# Antibody Fv design against a Leucobacter luti helix-turn-helix protein

Target, a helix-turn-helix protein from Leucobacter luti: MRTFGDNVRAQRMQRGLSQQVISADLHMDQSFFASIERGKRNLTFKTAQKIADGLDVDLLTLLTLAPELPNDKNKEGSPT

Starting Fv, numbered sequentially along each chain: VH: EVKLQESGPSLVKPSQTLSLTCSVTGDSISTNYWSWIRQFPGNRLEYMGFVGPRRLTLYNPSLKSRISITRDTSKNQYYLDLNSVTTEDTAVYYCANVGLDYWGQGTTVTVSS VL: DIELTQSPATLSVTPGNSVSISCRASQSVTNSDDDKNLFWYQQKSHESPRLLIKYISTLESGIPSRFSGSGSGTDFTLSINSVETEDLAVYFCQQNYNSPATFGGGTKLEIK

The predicted pose of the binder on its target:
């Protein structure tokens, strides 16, 4: 099952955001944000909710989905 | 379908402010990040900056003292203001989302006396 | 700023042949955790750029499979297998790993 960090990365990439952009938007250190995506941080509920709000997605979605990272298979799911 | 359309003057005099509007349909500007890009004669592309939700802006350092990107969510529009223009600011100006998968058609701006 | 250097500047090809376009970054635009911030665009005459390849190698929806991308670190390639006359365009690479996002200088593909 994919971790919170994997789901955060997938949602960010789906929106076309770099780690630099989303971390600046969240007032979060970029290397700290990168470590969250790698699963290297224990997060408070408050920090996890802040990330969910920044991505405009429910925190439960980030905790429970097993997303496919963007690659050649994801084109049929693209919003158009 | 998301669509973006640039509008504004095609001719601006040196030292004036270039002001452009991007009108967005098919999506709300309030939840996404919206960019300006320009293309100089000779094809070189320059990313100018974006405005995001919560009004975060990020500007190319080469433009930072001259550029302002703002938005009006009630009109579903966002704007470029570029101050103190010179002939070197002559370009085609594009609006686009931050992922650069939706682009406007571009508007040509000439800076000339 | 991360500079992207494309080569060649101009490429001339007979339809049906294959080509490769190089993009070299002045510093890495990938990291060890699979962040792949390199993109390719096609621009036909009098049109806005069109996204072809996202994240180094992922085809954008609606892009023909004859296009492909590869590379890592600082060295990236756009490949077009069996070029068609409709592929006449200028091709750009773009990174958004570090602000500001930057574009390569472009490669003009000409059809013989």
């Amino acid at each position: 099952m994919r971790t919170f960090g994997d789901n955060v990365r997938a949602q960010r990439m789906q929106r076309g955001l770099s780690q630099q952009v989303i971390s600046a938007d969240l007032h979060m250190d970029q290397s700290f944000f990168a470590s969250i995506e790698r699963g290297k941080r224990n997060l408070t509920f408050k920090t996890a909710q802040k990330i969910a709000d920044g991505l405009d997605v429910d925190l439960l979605t980030l905790l429970t989905l097993a997303p496919e990272l963007p690659n050649d298979k994801n084109k049929e799911g693209s919003p158009t | 379908e998301v669509k973006l359309q640039e509008s504004g003057p095609s001719l601006v005099k040196p030292s004036q402010t270039l002001s452009l509007t991007c009108s967005v349909t098919g999506d709300s500007i309030s939840t996404n990040y919206w960019s300006w890009i320009r293309q100089f004669p000779g094809n070189r592309l320059e990313y100018m900056g974006f405005v995001g939700p919560r009004r975060l802006t990020l500007y190319n350092p080469s433009l930072k003292s001259r550029i302002s990107i703002t938005r009006d969510t009630s009109k579903n529009q966002y704007y470029l203001d570029l101050n103190s223009v010179t002939t070197e600011d002559t370009a085609v100006y594009y609006c686009a989302n931050v992922g650069l998968d939706y682009w406007g058609q571009g508007t040509t701006v000439t800076v000339s006396s | 700023d991360i500079e992207l250097t494309q080569s060649p500047a101009t490429l001339s090809v007979t339809p049906g042949n294959s080509v490769s376009i190089s993009c070299r970054a002045s510093q890495s635009v990938t990291n060890s955790d699979d962040d792949k911030n390199l993109f390719w665009y096609q621009q036909k005459s009098h049109e806005s750029p069109r996204l072809l390849i996202k994240y180094i190698s992922t085809l954008e929806s609606g892009i023909p499979s004859r296009f492909s991308g590869s590379g890592s670190g600082t060295d990236f390639t756009l490949s077009i297998n069996s070029v068609e006359t409709e592929d006449l365009a200028v091709y750009f690479c773009q990174q958004n790993y570090n602000s500001p996002a930057t574009f390569g200088g472009g490669t003009k593909l000409e059809i013989k």

Nothing was measured at the bench; all structures and binding outcomes were a model's predictions.

1. The first candidate carried light p.Tyr55Leu, and the predicted effect relative to the starting design was negative. In CDR-L2, the tyrosine had rested against target Met13 and Pro70 and hydrogen-bonded to the Met13 backbone. Leucine has neither the ring nor the hydroxyl, a plausible reason for the loss, but the candidate could not be placed reliably enough to read its contacts. The starting design remained the incumbent.

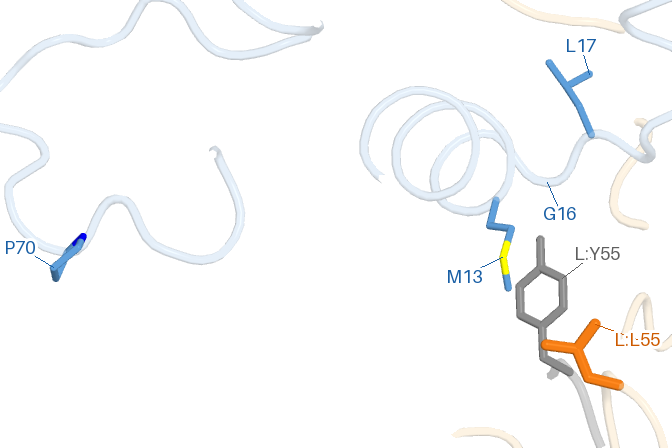
Light p.Tyr55Leu, with the old side chain in gray, the new one in orange, and target Met13, Gly16, Leu17 and Pro70 in blue. Here and below, any dashes link polar atoms that lie close in one sampled model; the text goes by what most predictions agree on, which may be fewer bonds.

2. With heavy p.Tyr33Leu, the Fv was expected to be a weaker binder than the incumbent. This CDR-H1 tyrosine had lain against target Leu17, Val21 and Asp25 and formed a hydrogen bond to Asp25. The leucine candidate had no trustworthy pose, so its contacts were unknown. A shorter, purely nonpolar side chain presumably could not serve both the hydrophobic patch and the carboxylate beside it.

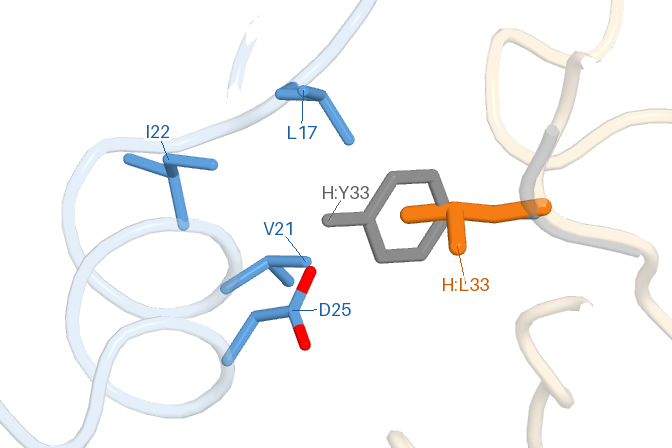
Heavy p.Tyr33Leu laid onto the earlier design's pose, with target Leu17, Val21, Ile22 and Asp25.

3. Light p.Asn37Pro, in CDR-L1, had an essentially neutral predicted effect. Asparagine had only grazed target Ser18, whereas proline sat against it. Light Asp35 also gained contact with Ser18 and a hydrogen bond to the backbone of target Gln19, while light Tyr55 moved its hydrogen bond from the backbone of target Met13 to that of Leu17. The rearrangement brought no net advantage, and the substitution was not kept.

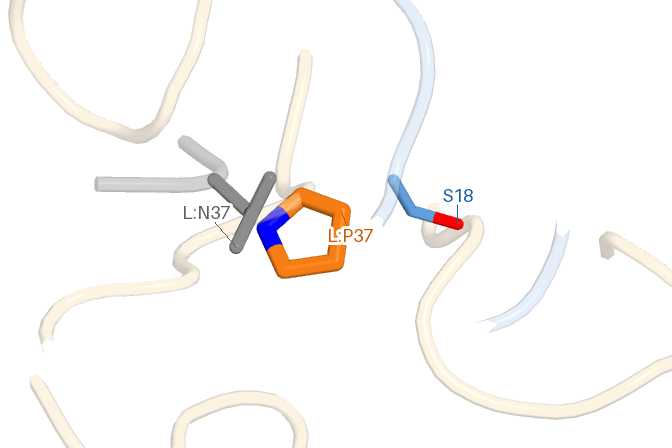
Light p.Asn37Pro beside target Ser18.

4. Heavy p.Tyr102Trp left predicted binding about where it was. Neither tyrosine nor tryptophan kept up any contact with the target from this CDR-H3 position, so the larger ring probably had nothing to engage. The incumbent stood.

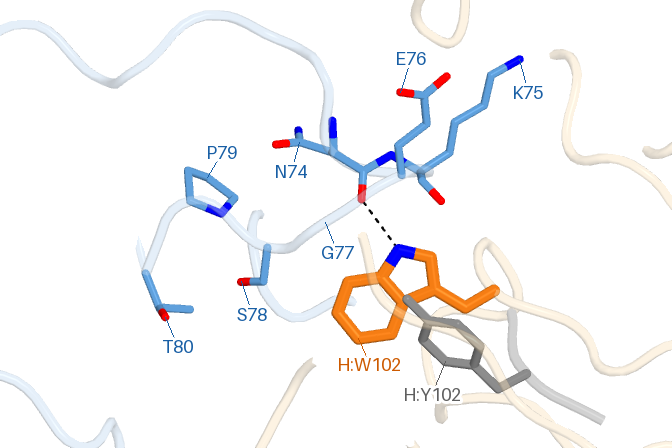
Heavy p.Tyr102Trp with the target segment from Asn74 to Thr80.

5. For heavy p.Gly52Ser, the predicted effect was positive. The CDR-H2 glycine had made no lasting contact, but serine hydrogen-bonded to target Asp25, a helix residue already engaged by heavy Tyr33 and Arg54. Heavy Arg54 also settled against Asp25, in addition to its salt bridge. A carboxylate can accept several hydrogen bonds, and the small hydroxyl likely filled a vacancy around this one. The candidate became the incumbent.

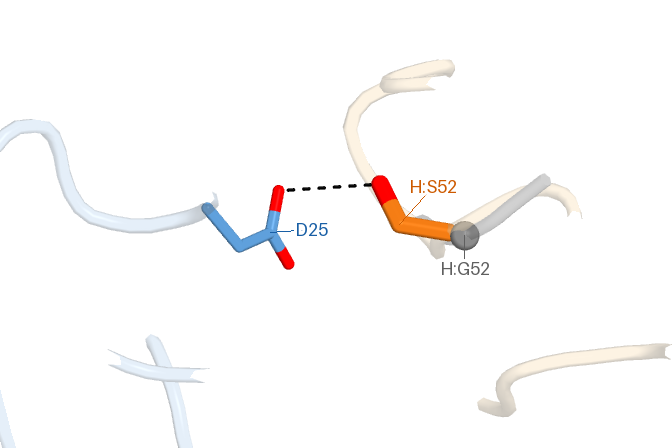
Heavy p.Gly52Ser beside target Asp25.

6. The candidate with light p.Asp35Glu was expected to bind about as well as the new incumbent. In that incumbent, the CDR-L1 aspartate formed a salt bridge with target Arg12 and touched Gln19. The longer glutamate kept both, adding a salt bridge to target Arg9 and a hydrogen bond to Gln19, but it also came close to target Glu37. Repulsion between the carboxylates may have offset the gains, and aspartate was retained.

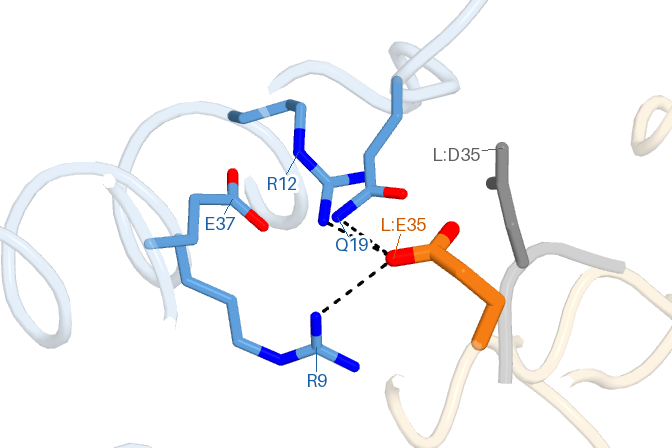
Light p.Asp35Glu among target Arg9, Arg12, Gln19 and Glu37.

7. Light p.Asp33Gln made no appreciable difference to predicted binding. The aspartate, also in CDR-L1, had contacted target Ala34 and formed a salt bridge with Arg38; the neutral glutamine simply leaned on Arg38. Either the new contact compensated or the ion pair was worth little, as is common where water competes for charged groups. The substitution was not carried forward.

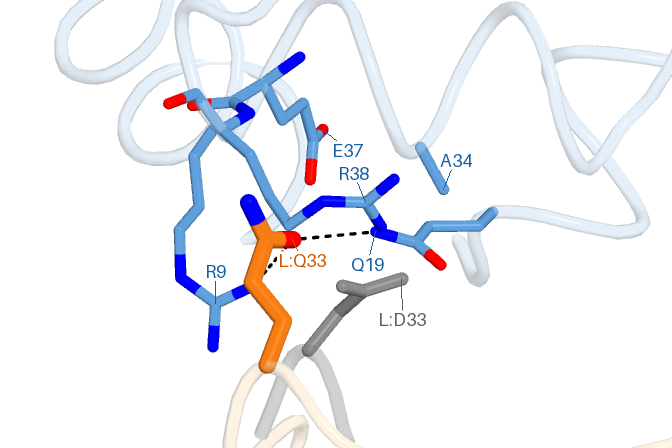
Light p.Asp33Gln with target Arg9, Gln19, Ala34, Glu37 and Arg38.

8. Heavy p.Tyr33Phe had a negative predicted effect. Phenylalanine preserved the contacts with target Leu17, Val21 and Asp25, but without a hydroxyl it could not hydrogen-bond to Asp25. Heavy Arg54 also lost its hydrogen bond to the backbone of target Gly54. Taken with the leucine result, this suggested that nonpolar contact alone was insufficient here and that the tyrosine hydroxyl helped to organize the neighbouring polar interactions.

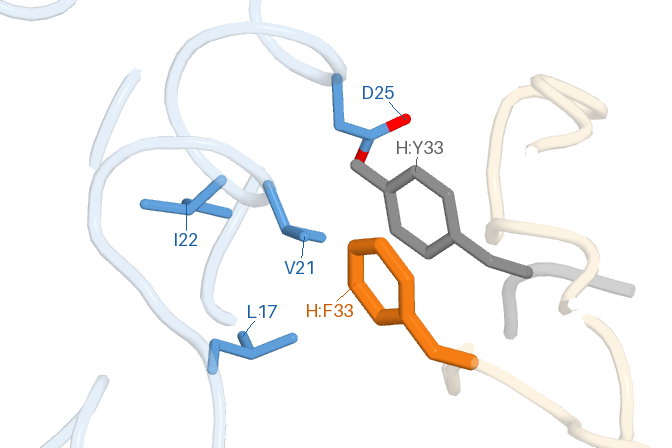
Heavy p.Tyr33Phe against target Leu17, Val21, Ile22 and Asp25.

9. With light p.Tyr97Leu, the Fv was expected to be a stronger binder. The CDR-L3 tyrosine had only brushed target Gln20, and leucine made similarly marginal contact with target Ser18 and Gln20. Such faint contacts did not explain the gain, though a smaller side chain may have suited the loop better. This candidate, which also carried heavy Ser52, took over as the incumbent.

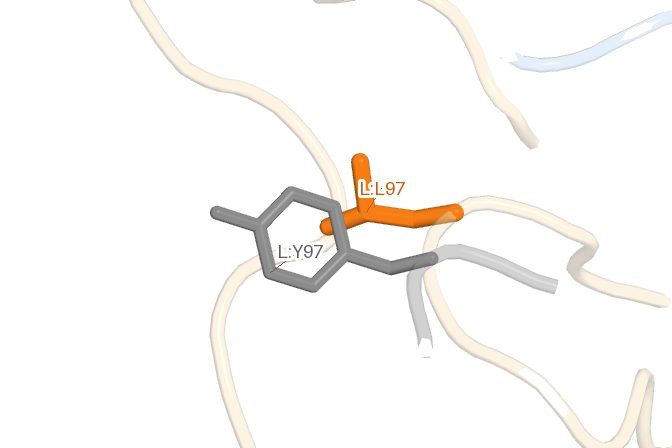
Light p.Tyr97Leu, with no target residue near enough to be drawn.

10. The predicted effect of heavy p.Thr31His was neutral. Both threonine and histidine rested against target Asp56 from this CDR-H1 position. The imidazole formed no hydrogen bond or salt bridge with the carboxylate, so it apparently offered nothing beyond what threonine already provided. Threonine stayed.

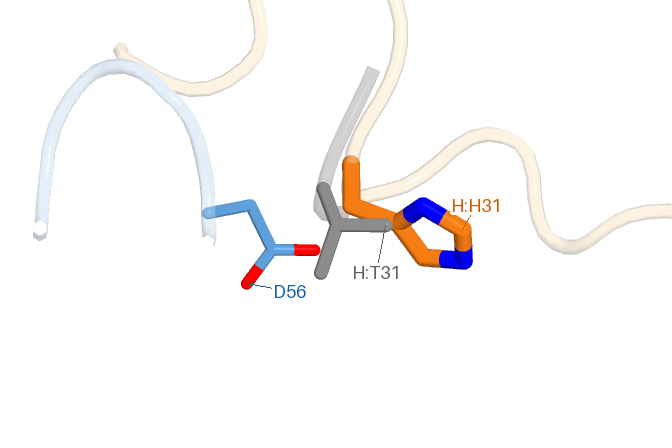
Heavy p.Thr31His beside target Asp56.

11. Light p.Leu59Ser gave a candidate predicted to be on a par with the incumbent. This CDR-L2 position had no persistent contact with the target before or after, which was probably why exchanging a hydrophobic side chain for a small polar one mattered so little. The substitution was set aside.

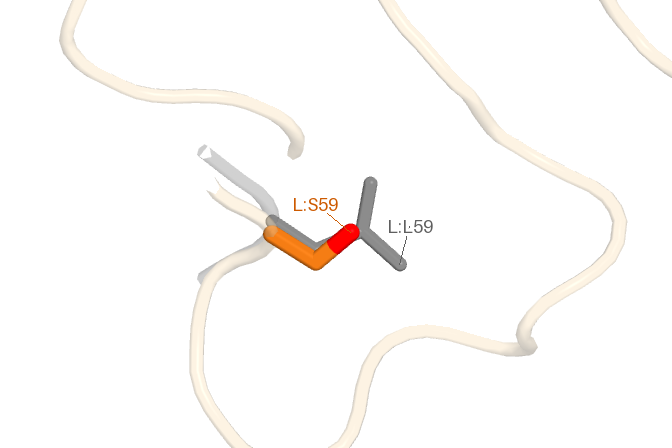
Light p.Leu59Ser, with no target residue within drawing range.

12. The candidate bearing light p.Tyr55Val was expected to be a weaker binder. Valine still touched target Met13, but the hydrogen bond from tyrosine to that residue's backbone was gone. As with leucine at this position, an aliphatic side chain seemed unable to replace a ring that both covered the methionine and delivered a hydroxyl to the main chain.

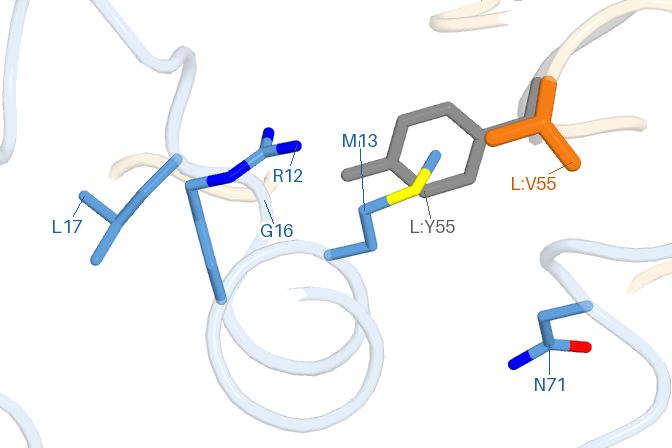
Light p.Tyr55Val with target Arg12, Met13, Gly16, Leu17 and Asn71.

13. For heavy p.Arg54His, the predicted effect was strongly negative. From CDR-H2, arginine had stretched along target Asp25, Leu26 and Gly54, forming a salt bridge with Asp25 and a hydrogen bond to the Gly54 backbone. Histidine still touched Asp25 and Gly54 and hydrogen-bonded to Asp25, but lost the salt bridge, the backbone bond and the Leu26 contact. The site appeared to need both the reach and the positive charge of arginine, which a shorter, mostly neutral ring could not supply.

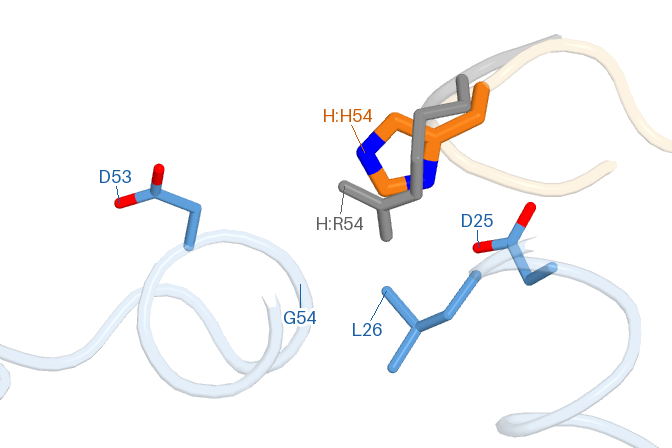
Heavy p.Arg54His among target Asp25, Leu26, Asp53 and Gly54.

14. Light p.Leu97Ile was expected to make the Fv a weaker binder. Leucine had skimmed target Ser18 and Gln20, while isoleucine skimmed only Gln20, too small a difference to account for the result. Since leucine had now outperformed both tyrosine and its own beta-branched isomer, the fit of the side chain within the antibody may have mattered more than hydrophobicity. Leucine was retained.

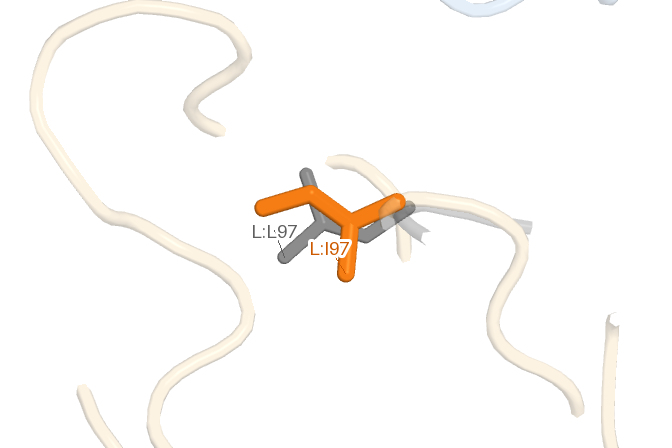
Light p.Leu97Ile, with no target residue close enough to appear.

15. Heavy p.Tyr33His produced a candidate expected to be a much weaker binder. Histidine kept the contact with target Leu17 but lost those with Val21 and Asp25, including the hydrogen bond. Heavy Arg54 also came away from target Leu26. Phenylalanine had at least preserved the ring contacts, so the larger loss here was consistent with giving up both coverage of the helix and the bond to Asp25.

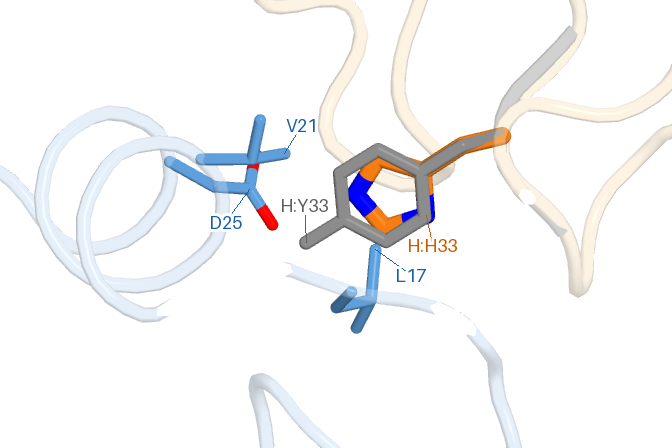
Heavy p.Tyr33His, with the old binder laid onto the new pose beside target Leu17, Val21 and Asp25.

16. Heavy p.Val98Ile had a positive predicted effect. Both side chains lay against target Leu17 from CDR-H3, and no new partner appeared. Isoleucine keeps the beta branch of valine and adds a carbon, so it may have filled the space next to the leucine more snugly, although the contacts alone did not establish this. The candidate replaced the incumbent, keeping heavy Ser52 and light Leu97.

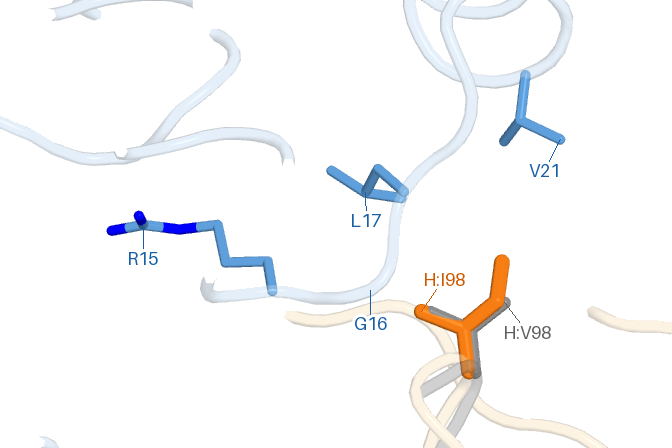
Heavy p.Val98Ile, with the old binder laid onto the new pose beside target Arg15, Gly16, Leu17 and Val21.

17. With light p.Tyr55Ile, the predicted effect was negative. Isoleucine maintained contact with target Met13 but could not hydrogen-bond to its backbone, and light Ser99 lost a hydrogen bond to target Gln20. Leucine, valine and isoleucine had all fallen short of tyrosine here. Each removed the ring and the hydroxyl together, so the contributions of those features could not be separated.

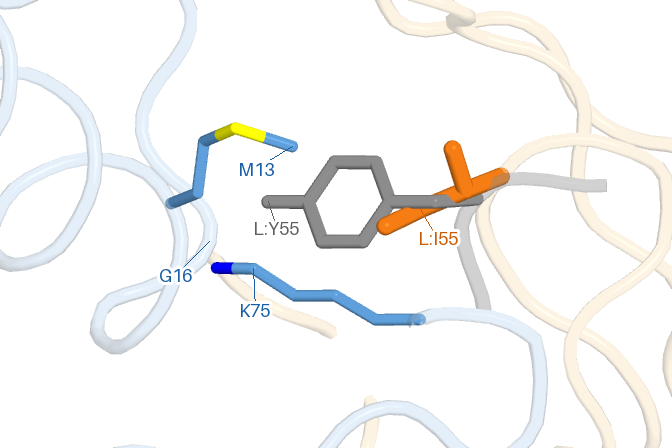
Light p.Tyr55Ile with target Met13, Gly16 and Lys75.

The best design overall was candidate 16, which combined heavy p.Gly52Ser, light p.Tyr97Leu and heavy p.Val98Ile. It was expected to be a much stronger binder than the starting Fv, and its interface was modelled with moderate confidence.

Final Fv: VH: EVKLQESGPSLVKPSQTLSLTCSVTGDSISTNYWSWIRQFPGNRLEYMGFVSPRRLTLYNPSLKSRISITRDTSKNQYYLDLNSVTTEDTAVYYCANIGLDYWGQGTTVTVSS VL: DIELTQSPATLSVTPGNSVSISCRASQSVTNSDDDKNLFWYQQKSHESPRLLIKYISTLESGIPSRFSGSGSGTDFTLSINSVETEDLAVYFCQQNLNSPATFGGGTKLEIK

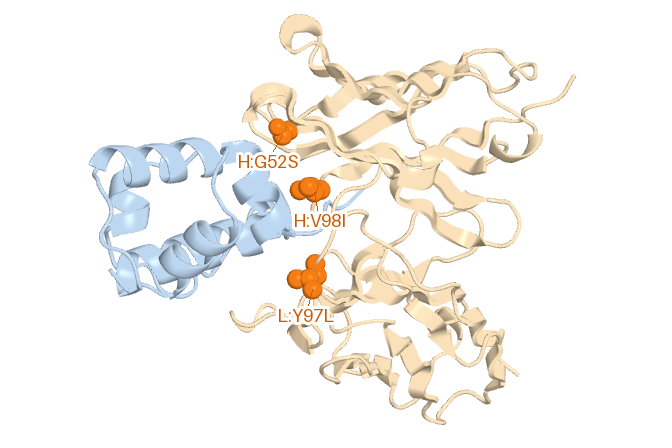
The final complex, with the target in pale blue, the binder in pale orange and the side chains that differ from the start as orange spheres.

The predictions favored a heavy chain that surrounded target Asp25 with polar partners: tyrosine at position 33 for its ring and hydroxyl, serine at 52 as a small hydrogen-bond donor, and arginine at 54 for its charge and its reach to the target Gly54 backbone. They also favored nonpolar cover for target Leu17 and Val21, supplied by heavy Tyr33 and Ile98. Heavy Phe50 lay against target Val21 and heavy Leu56 against target Ala24 and Asp25, but neither was varied.

On the light chain, the predictions preferred Tyr55, bonded to the target Met13 backbone, and leucine at 97, for reasons the contacts left unclear. Light Asp33 and Asp35 faced target Arg9, Arg12 and Arg38, and separately tolerated glutamine and glutamate, respectively. Light Asn31, Asn96 and Ser99 added hydrogen bonds to target Gln19, Gly16 and Gln20, though these positions went untested. Substitutions at heavy 102 and light 59, which lacked steady target contact, gained nothing. The changes to avoid, as modelled, were histidine at heavy 33 or 54 above all, followed by leucine or phenylalanine at heavy 33, aliphatic side chains at light 55, and isoleucine in place of leucine at light 97.